Designing a minibinder against a kirola-like protein from Salvia

The site on this kirola-like protein from Salvia poses a problem of mixed chemistry. Aromatic and aliphatic side chains from strands, helices and loops lie among charged ones. A binder has to cover the nonpolar surface without stripping water from charges that it leaves unpaired.

Target sequence: MGKLASQTRIKWEGDLFHLFLFPYQFSEIAPQVVHSVDLLAGSWGTVGSIISWTYMFGGAKCVAKERIEAIDMKKKSITFKVIEGDLLKLYSEFKIICEMESDGDGEDKVYKCALEYEKRSDEAPEPTVFMDFLLNFMKDIERSRRLVPN

Starting binder, 78 residues with two helices: MDSDDDERDRRAVNFIAAMFKEAIKKVFKRIADASDDDDDDDDGDRRRREMRLLRDALRRMRKLLRKRRREMRERRNQ

Backbone model:
């Protein structure tokens, strides 16, 4: 049972957590990284819903299906469990726990990410590269919003 | 249909390679520099450690890819 946690600061006008409840917005904001986000079952922003992602990682197209396992509206936290896709080639279990914190009243936000996983074999790497991808993606979102007025 | 399995296999290889990205960048650098054998002896210990880590990552990656190919063959034969 492995765990990896990291965070990054992001300037975001508005509700950053809302993007994670309605993640199809990611493909509108940064289509060069997230090509599509599709609802396969359930409803946006609900526990038990199933979401399909098509994204660019390592210079190649990747896919994942995720089930929303938990939402905490007070903590602004959402947990995605990977149920199908490329991550499961290396891991038998993979969860992504996202938490958004505000730093005071301004636009300063902290995106916190924890990965909980089981390796399929000892040869599987720690998912540090994937963590970096997730944090860099948040910076891509920040940059894309700053280029588009209102 | 074997073309869907081939696409899935290519995605798996690419994903595994991406997860070993830093080690693979060093391999590509080595391949590009193969005709230019210009090592600096002053950094020998640091370079030896880096090469050991690279070889270990490559060994691990090869094992994962061989395992993956065996599993795909077994799945097709079922």
């Amino acid at each position: 049972m492995g765990k990896l946690a990291s965070q990054t600061r992001i300037k975001w006008e508005g509700d950053l957590f809302h993007l994670f409840l309605f993640p199809y917005q990611f493909s509108e904001i940064a289509p060069q990284v997230v090509h599509s986000v599709d609802l396969l079952a359930g409803s946006w922003g609900t526990v038990g819903s199933i979401i399909s992602w098509t994204y660019m990682f390592g210079g190649a197209k990747c896919v994942a299906k995720e089930r929303i396992e938990a939402i905490d509206m007070k903590k602004k936290s959402i947990t995605f469990k990977v149920i199908e896709g490329d991550l499961l080639k290396l891991y038998s279990e993979f969860k992504i726990i996202c938490e958004m914190e505000s730093d005071g009243d301004g636009e300063d936000k902290v995106y916190k990410c924890a990965l909980e996983y089981e390796k399929r074999s000892d040869e599987a790497p720690e998912p540090t590269v994937f963590m970096d991808f997730l944090l860099n993606f948040m910076k891509d979102i920040e940059r894309s919003r700053r280029l588009v007025p209102n | 249909m074997d073309s869907d399995d081939d696409e899935r296999d290519r995605r798996a290889v690419n994903f595994i390679a991406a997860m070993f990205k830093e080690a693979i960048k060093k391999v590509f650098k080595r391949i590009a520099d193969a005709s230019d054998d210009d090592d600096d002896d002053d950094d020998g210990d640091r370079r030896r450690r880096e090469m050991r880590l690279l070889r270990d990552a490559l060994r691990r990656m090869r094992k994962l890819l061989r395992k993956r190919r065996r599993e795909m063959r077994e799945r097709r034969n079922q």

All structures and effects described here are computed, so each outcome reflects a judgment of a predicted interface, not a laboratory measurement.

In the starting model, binder helix 1 lays F15 and M19 against a nonpolar patch that includes target F57 and L90, while helix 2 reaches target K89 and E123. Below, target residues are always identified as such, and all others belong to the binder. Each candidate is made from, and compared with, the best design so far, called the parent.

1. R8E/E22L is predicted to bind much more tightly than the starting design. Neither original helix 1 residue has a steady contact with the target. Now E8 forms a salt bridge with target K89, and L22 rests against target F57, G58 and V129. Among other shifts, K26 pairs with target D132, and R60 no longer sits near the like charge of target K119. Matching a charge and covering nonpolar surface are both plausible benefits, though their shares cannot be separated. This candidate becomes the parent.

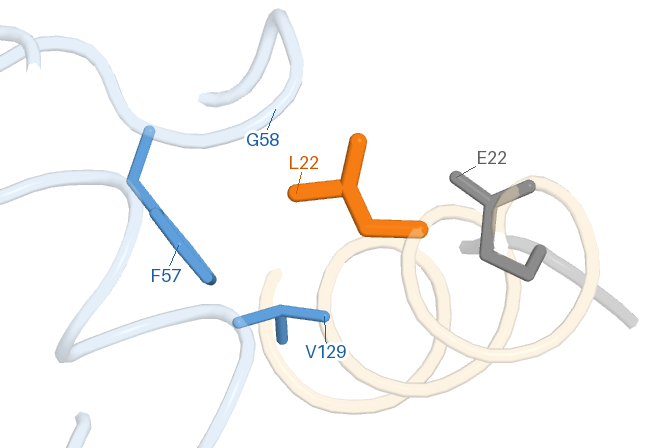
E22L beside target F57, G58 and V129, with the old side chain in gray, the new one in orange and target residues in blue. Throughout, dashed lines are the polar contacts of just the one model drawn; some don't hold up in repeat predictions, and the text doesn't count them.

2. A18S is disfavored by the calculation. In helix 1, A18 lies against target F57 and G58, whereas serine keeps only the phenylalanine contact. R11 also loses touch with target V63. A likely reason is that a hydroxyl is costly to bury against this nonpolar surface. Alanine stays.

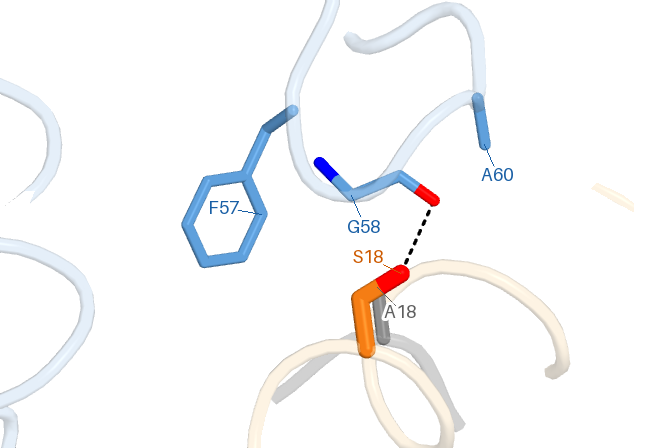
A18S with target F57, G58 and A60.

3. N14S/F15L brings a large predicted loss. In the parent, N14 only grazes target A60, but F15 nestles among target F57, C62, D86, L87 and L90. The candidate cannot be placed reliably on the target, so its contacts are unknown. Leucine may fill the space less well than the aromatic ring, although N14S could contribute. Neither is kept.

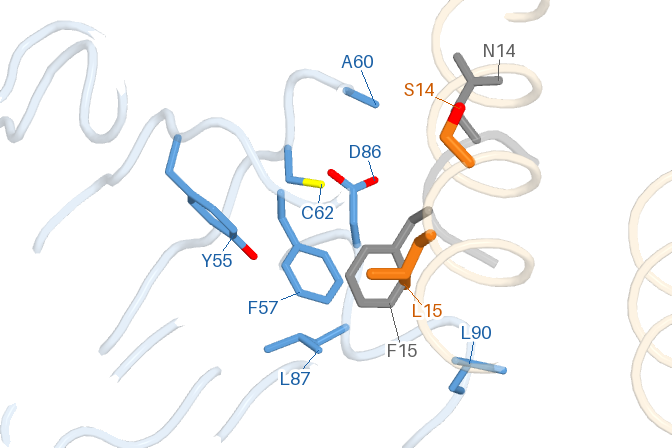
F15L and N14S at the site that includes target F57, A60, L87 and L90.

4. With R11Q/I16V, the modelled interaction gets much weaker. On the parent's helix 1, R11 touches target V63 and forms a salt bridge with target D86, while I16 meets target L90. No dependable arrangement emerges for the candidate. Glutamine removes the charge and valine shortens the nonpolar reach, either of which could matter. The parent stands.

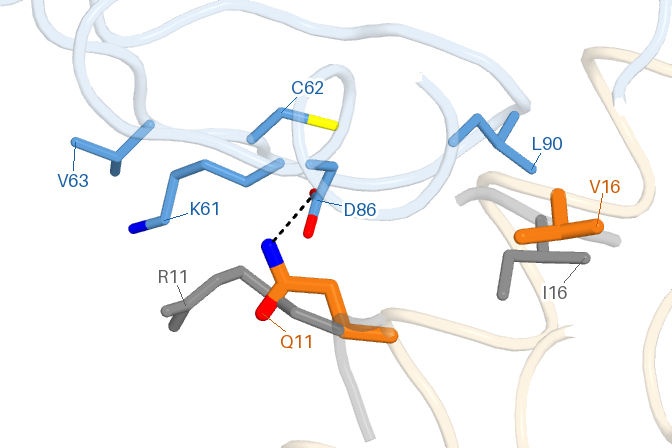
R11Q and I16V near target V63, D86 and L90.

5. R11H/L22W is strongly disfavored. H11 only brushes target D86, giving up the arginine's salt bridge. W22 keeps the leucine's contacts with target F57 and V129, extends to target F133 and N136, and hydrogen bonds to target D132. Meanwhile M19 and F20 lose contact with target P125. The lost ion pair, or displacement by the bulky indole, may outweigh the added contacts. Both substitutions are dropped.

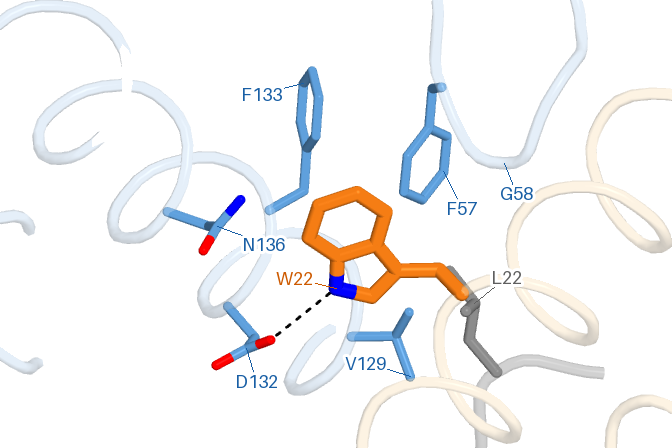
L22W among target F57, V129, D132, F133 and N136.

6. F15A/R60Y is predicted to bind far more weakly. It removes the ring that lies against target F57, L87 and L90, along with a helix 2 arginine that hydrogen bonds to the backbone of target E123. The resulting complex is too uncertain to interpret. A gap left by the ring is a reasonable but unproven explanation, and the parent is retained.

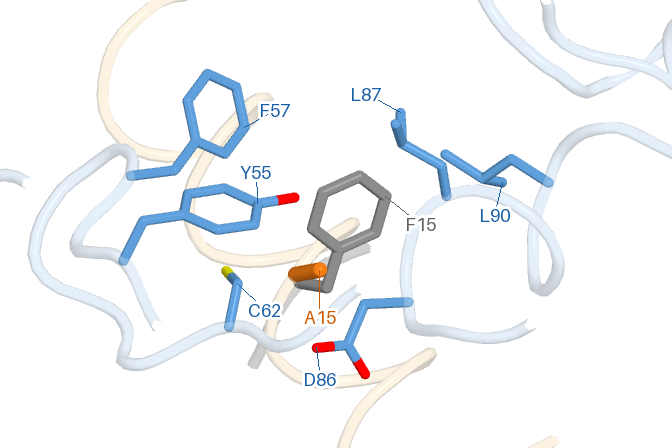
F15A laid onto the parent's pose, with target Y55, F57, L87 and L90.

7. For F15M/A18D/F20R, the predicted loss is large, and no reliable binding mode appears. A flexible chain replaces the F15 ring, while charges replace the nonpolar groups through which A18 meets target F57 and F20 meets target P125. Burying unpaired charges is generally expensive, but no single substitution can be blamed here. None is carried forward.

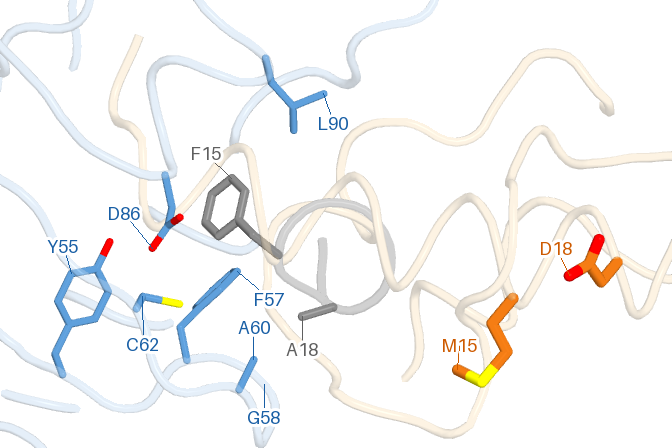
F15M and A18D overlaid on the parent's pose, beside target F57, G58, A60 and L90.

8. F15Y/A23I is heavily disfavored by the calculation. Tyrosine adds a hydroxyl to the ring seated by target L87 and L90, and isoleucine enlarges a helix 1 residue that only skims target V129. Either could crowd the interface, but the candidate's placement is too doubtful to tell. The parent is unchanged.

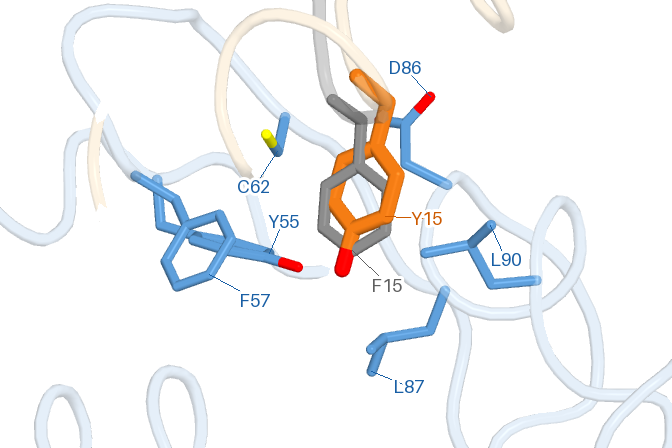
F15Y with target Y55, F57, C62, D86, L87 and L90.

9. A23E yields a predicted gain. Like alanine, the glutamate makes only glancing contact with target V129, and it also grazes target P125. These contacts do not explain the improvement, although a position at the rim may let the carboxylate stay in water. E23 is carried into the new parent.

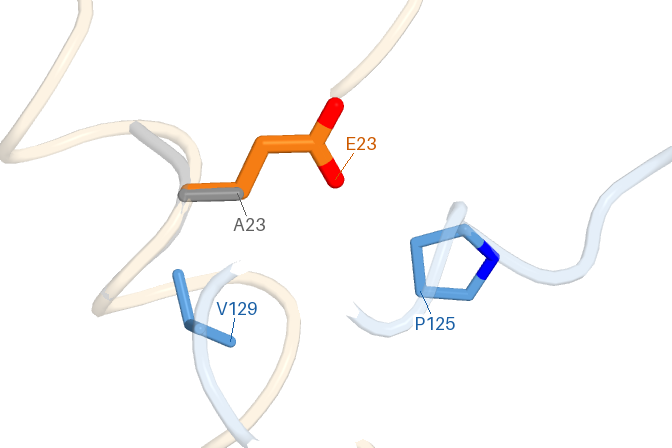
A23E next to target P125 and V129.

10. A18L/F20L/L64K makes the modelled interaction much weaker. L18 still touches target F57 and G58, and L20 still touches target P125. In helix 2, position 64 trades target E123 for target S121. E23 gains hydrogen bonding to target T128, but the salt bridge from E8 to target K89 and the contact of R11 with target V63 disappear. The altered side chains may shift how helix 1 sits. The candidate is set aside.

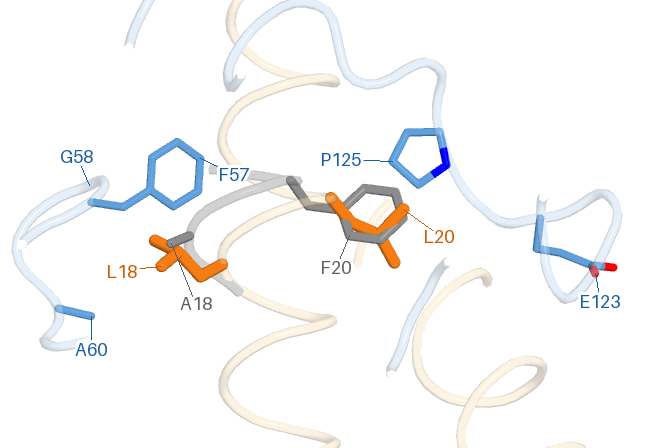
A18L and F20L with target F57, G58, E123 and P125.

11. F28K/A57L/R60G is favored by the calculation. Position 28 in helix 1 has no steady target contact before or after. In helix 2, L57 just reaches target P125, which alanine did not, while G60 gives up the arginine's hydrogen bond to the backbone of target E123 and scarcely meets that residue. The hydrogen bond thus seems dispensable in this combination, but the contacts offer no clear source for the gain. All three substitutions pass into the new parent.

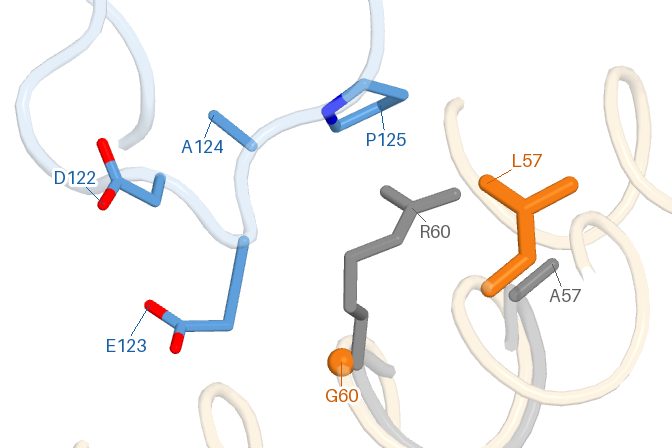
R60G and A57L beside target D122, E123, A124 and P125.

12. I16Y/K26R is predicted to bind much more weakly. Y16 keeps the contact with target L90 and adds target K89, while R26 keeps the salt bridge to target D132 and adds target T128. M19 loses target P127 and V129. The larger side chains may disturb the fit of helix 1, though the contacts do not establish a cause. Neither substitution is adopted.

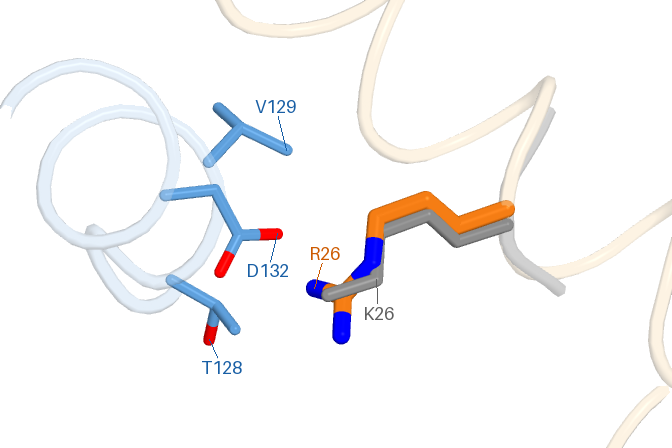
K26R with target T128, V129 and D132.

13. R11I/F15N/G60R produces a large predicted loss, with no trustworthy model of the complex. Isoleucine cannot replace the salt bridge from R11 to target D86, and asparagine offers a small polar amide where F15 covers target F57, L87 and L90. Returning arginine to position 60, near target E123, does not rescue the combination. The parent remains.

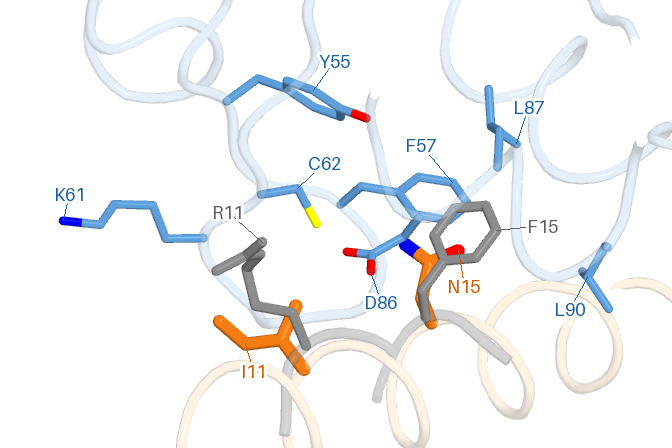
F15N and R11I near target F57, K61, D86, L87 and L90.

14. A12F/F15W/R68V is strongly disfavored. In the parent, A12 in helix 1 and R68 in helix 2 both lean on target K89, near the F15 site. The candidate has no well-defined position on the target. Enlarging residues 12 and 15 together may overfill this region, although R68V could also play a part. All three are discarded.

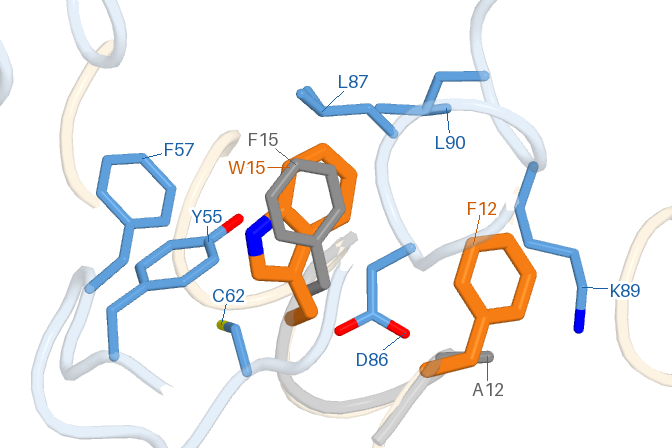
F15W and A12F with target F57, L87, K89 and L90.

15. D2S/D45A/R68E leaves predicted binding about the same. Positions 2 and 45 make no steady target contact in either form. E68 turns the arginine's packing against target K89 into a salt bridge, while E8 loses its own bridge to that lysine. One ion pair appears simply to replace another, and the parent is kept.

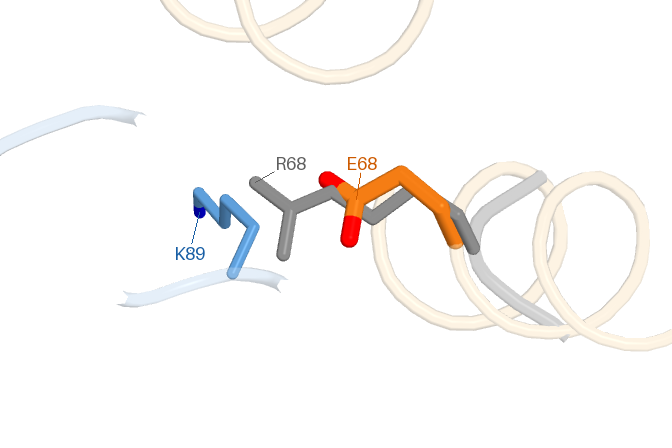
R68E beside target K89.

16. With K25A/L54I, the modelled interaction is essentially unchanged. Neither position 25 in helix 1 nor position 54 in helix 2 steadily touches the target before or after, which is consistent with the neutral result. The substitutions are not retained.

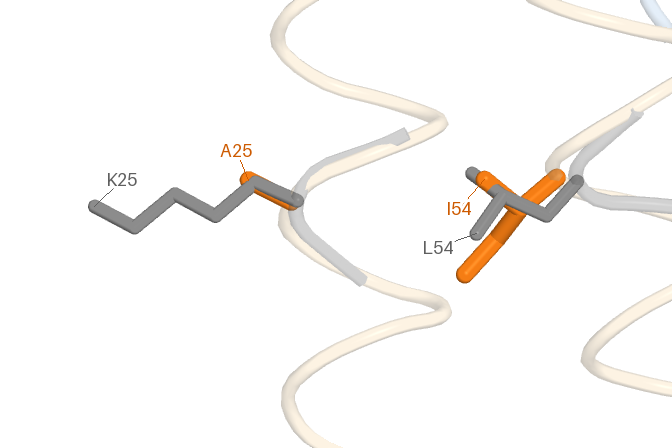
K25A and L54I, with no target residue close enough to be drawn.

17. M19A/M61K is neither favored nor disfavored. M19 spreads across target F57, L90, Y91, P125, P127 and V129, whereas alanine only grazes target F57, L90 and V129. Position 61 in helix 2 has no steady target contact either way, and A18 regains target G58. The contacts do not explain this tolerance, which cautions that a residue with many neighbors need not be essential. The parent stays.

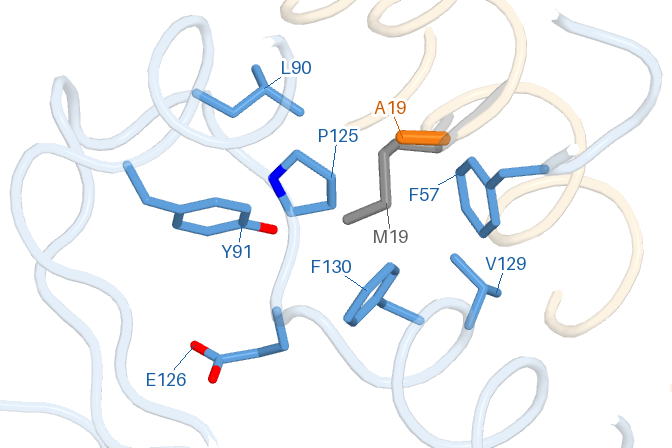
M19A among target F57, L90, Y91, P125 and V129.

18. R76A brings no appreciable predicted gain or loss. Near the end of helix 2, neither arginine nor alanine makes steady contact with the target, and the substitution is not kept.

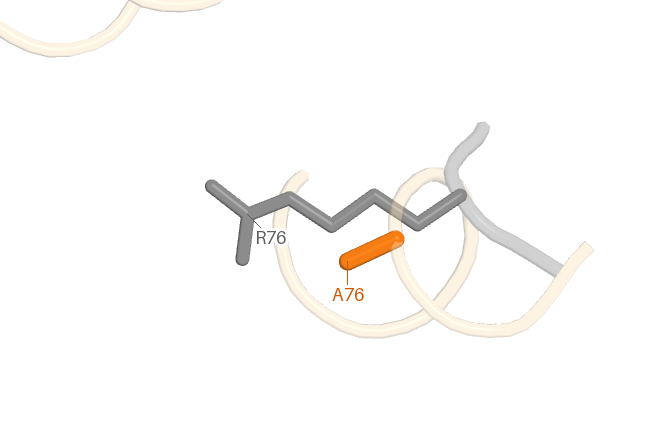
R76A, with no target residue near enough to be shown.

The best design is candidate 11, which carries R8E/E22L/A23E/F28K/A57L/R60G. Its interface is modelled with confidence, and it is predicted to bind far more tightly than the starting design.

Final sequence: MDSDDDEEDRRAVNFIAAMFKLEIKKVKKRIADASDDDDDDDDGDRRRREMRLLRDLLRGMRKLLRKRRREMRERRNQ

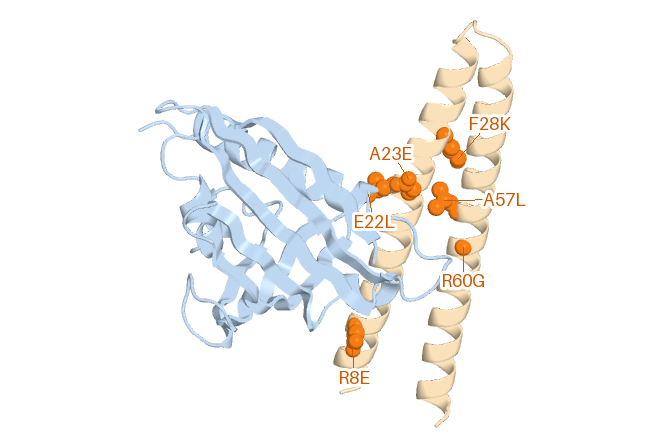
The final complex, with the target in pale blue, the binder in pale orange and side chains that differ from the start as orange spheres.

For this target, the predictions favor a nonpolar face on helix 1, flanked by complementary charges. That face has phenylalanine at 15 against target F57, L87 and L90, isoleucine at 16, a small nonpolar residue at 18, and leucine at 22 against target F57 and V129. Around it, E8 pairs with target K89, R11 with target D86 and K26 with target D132, and glutamate is preferred to alanine at 23. Helix 2 adds K63 and L64 against target E123. M19 and the particular acidic partner of target K89 appear more negotiable.

The calculations argue against a polar residue at 18, where serine alone is disfavored. They also discourage replacing F15 or R11, or adding bulk at 12, 16, 18 or 22. Every candidate that does so suffers a large predicted loss, although each carries other substitutions that may share the responsibility.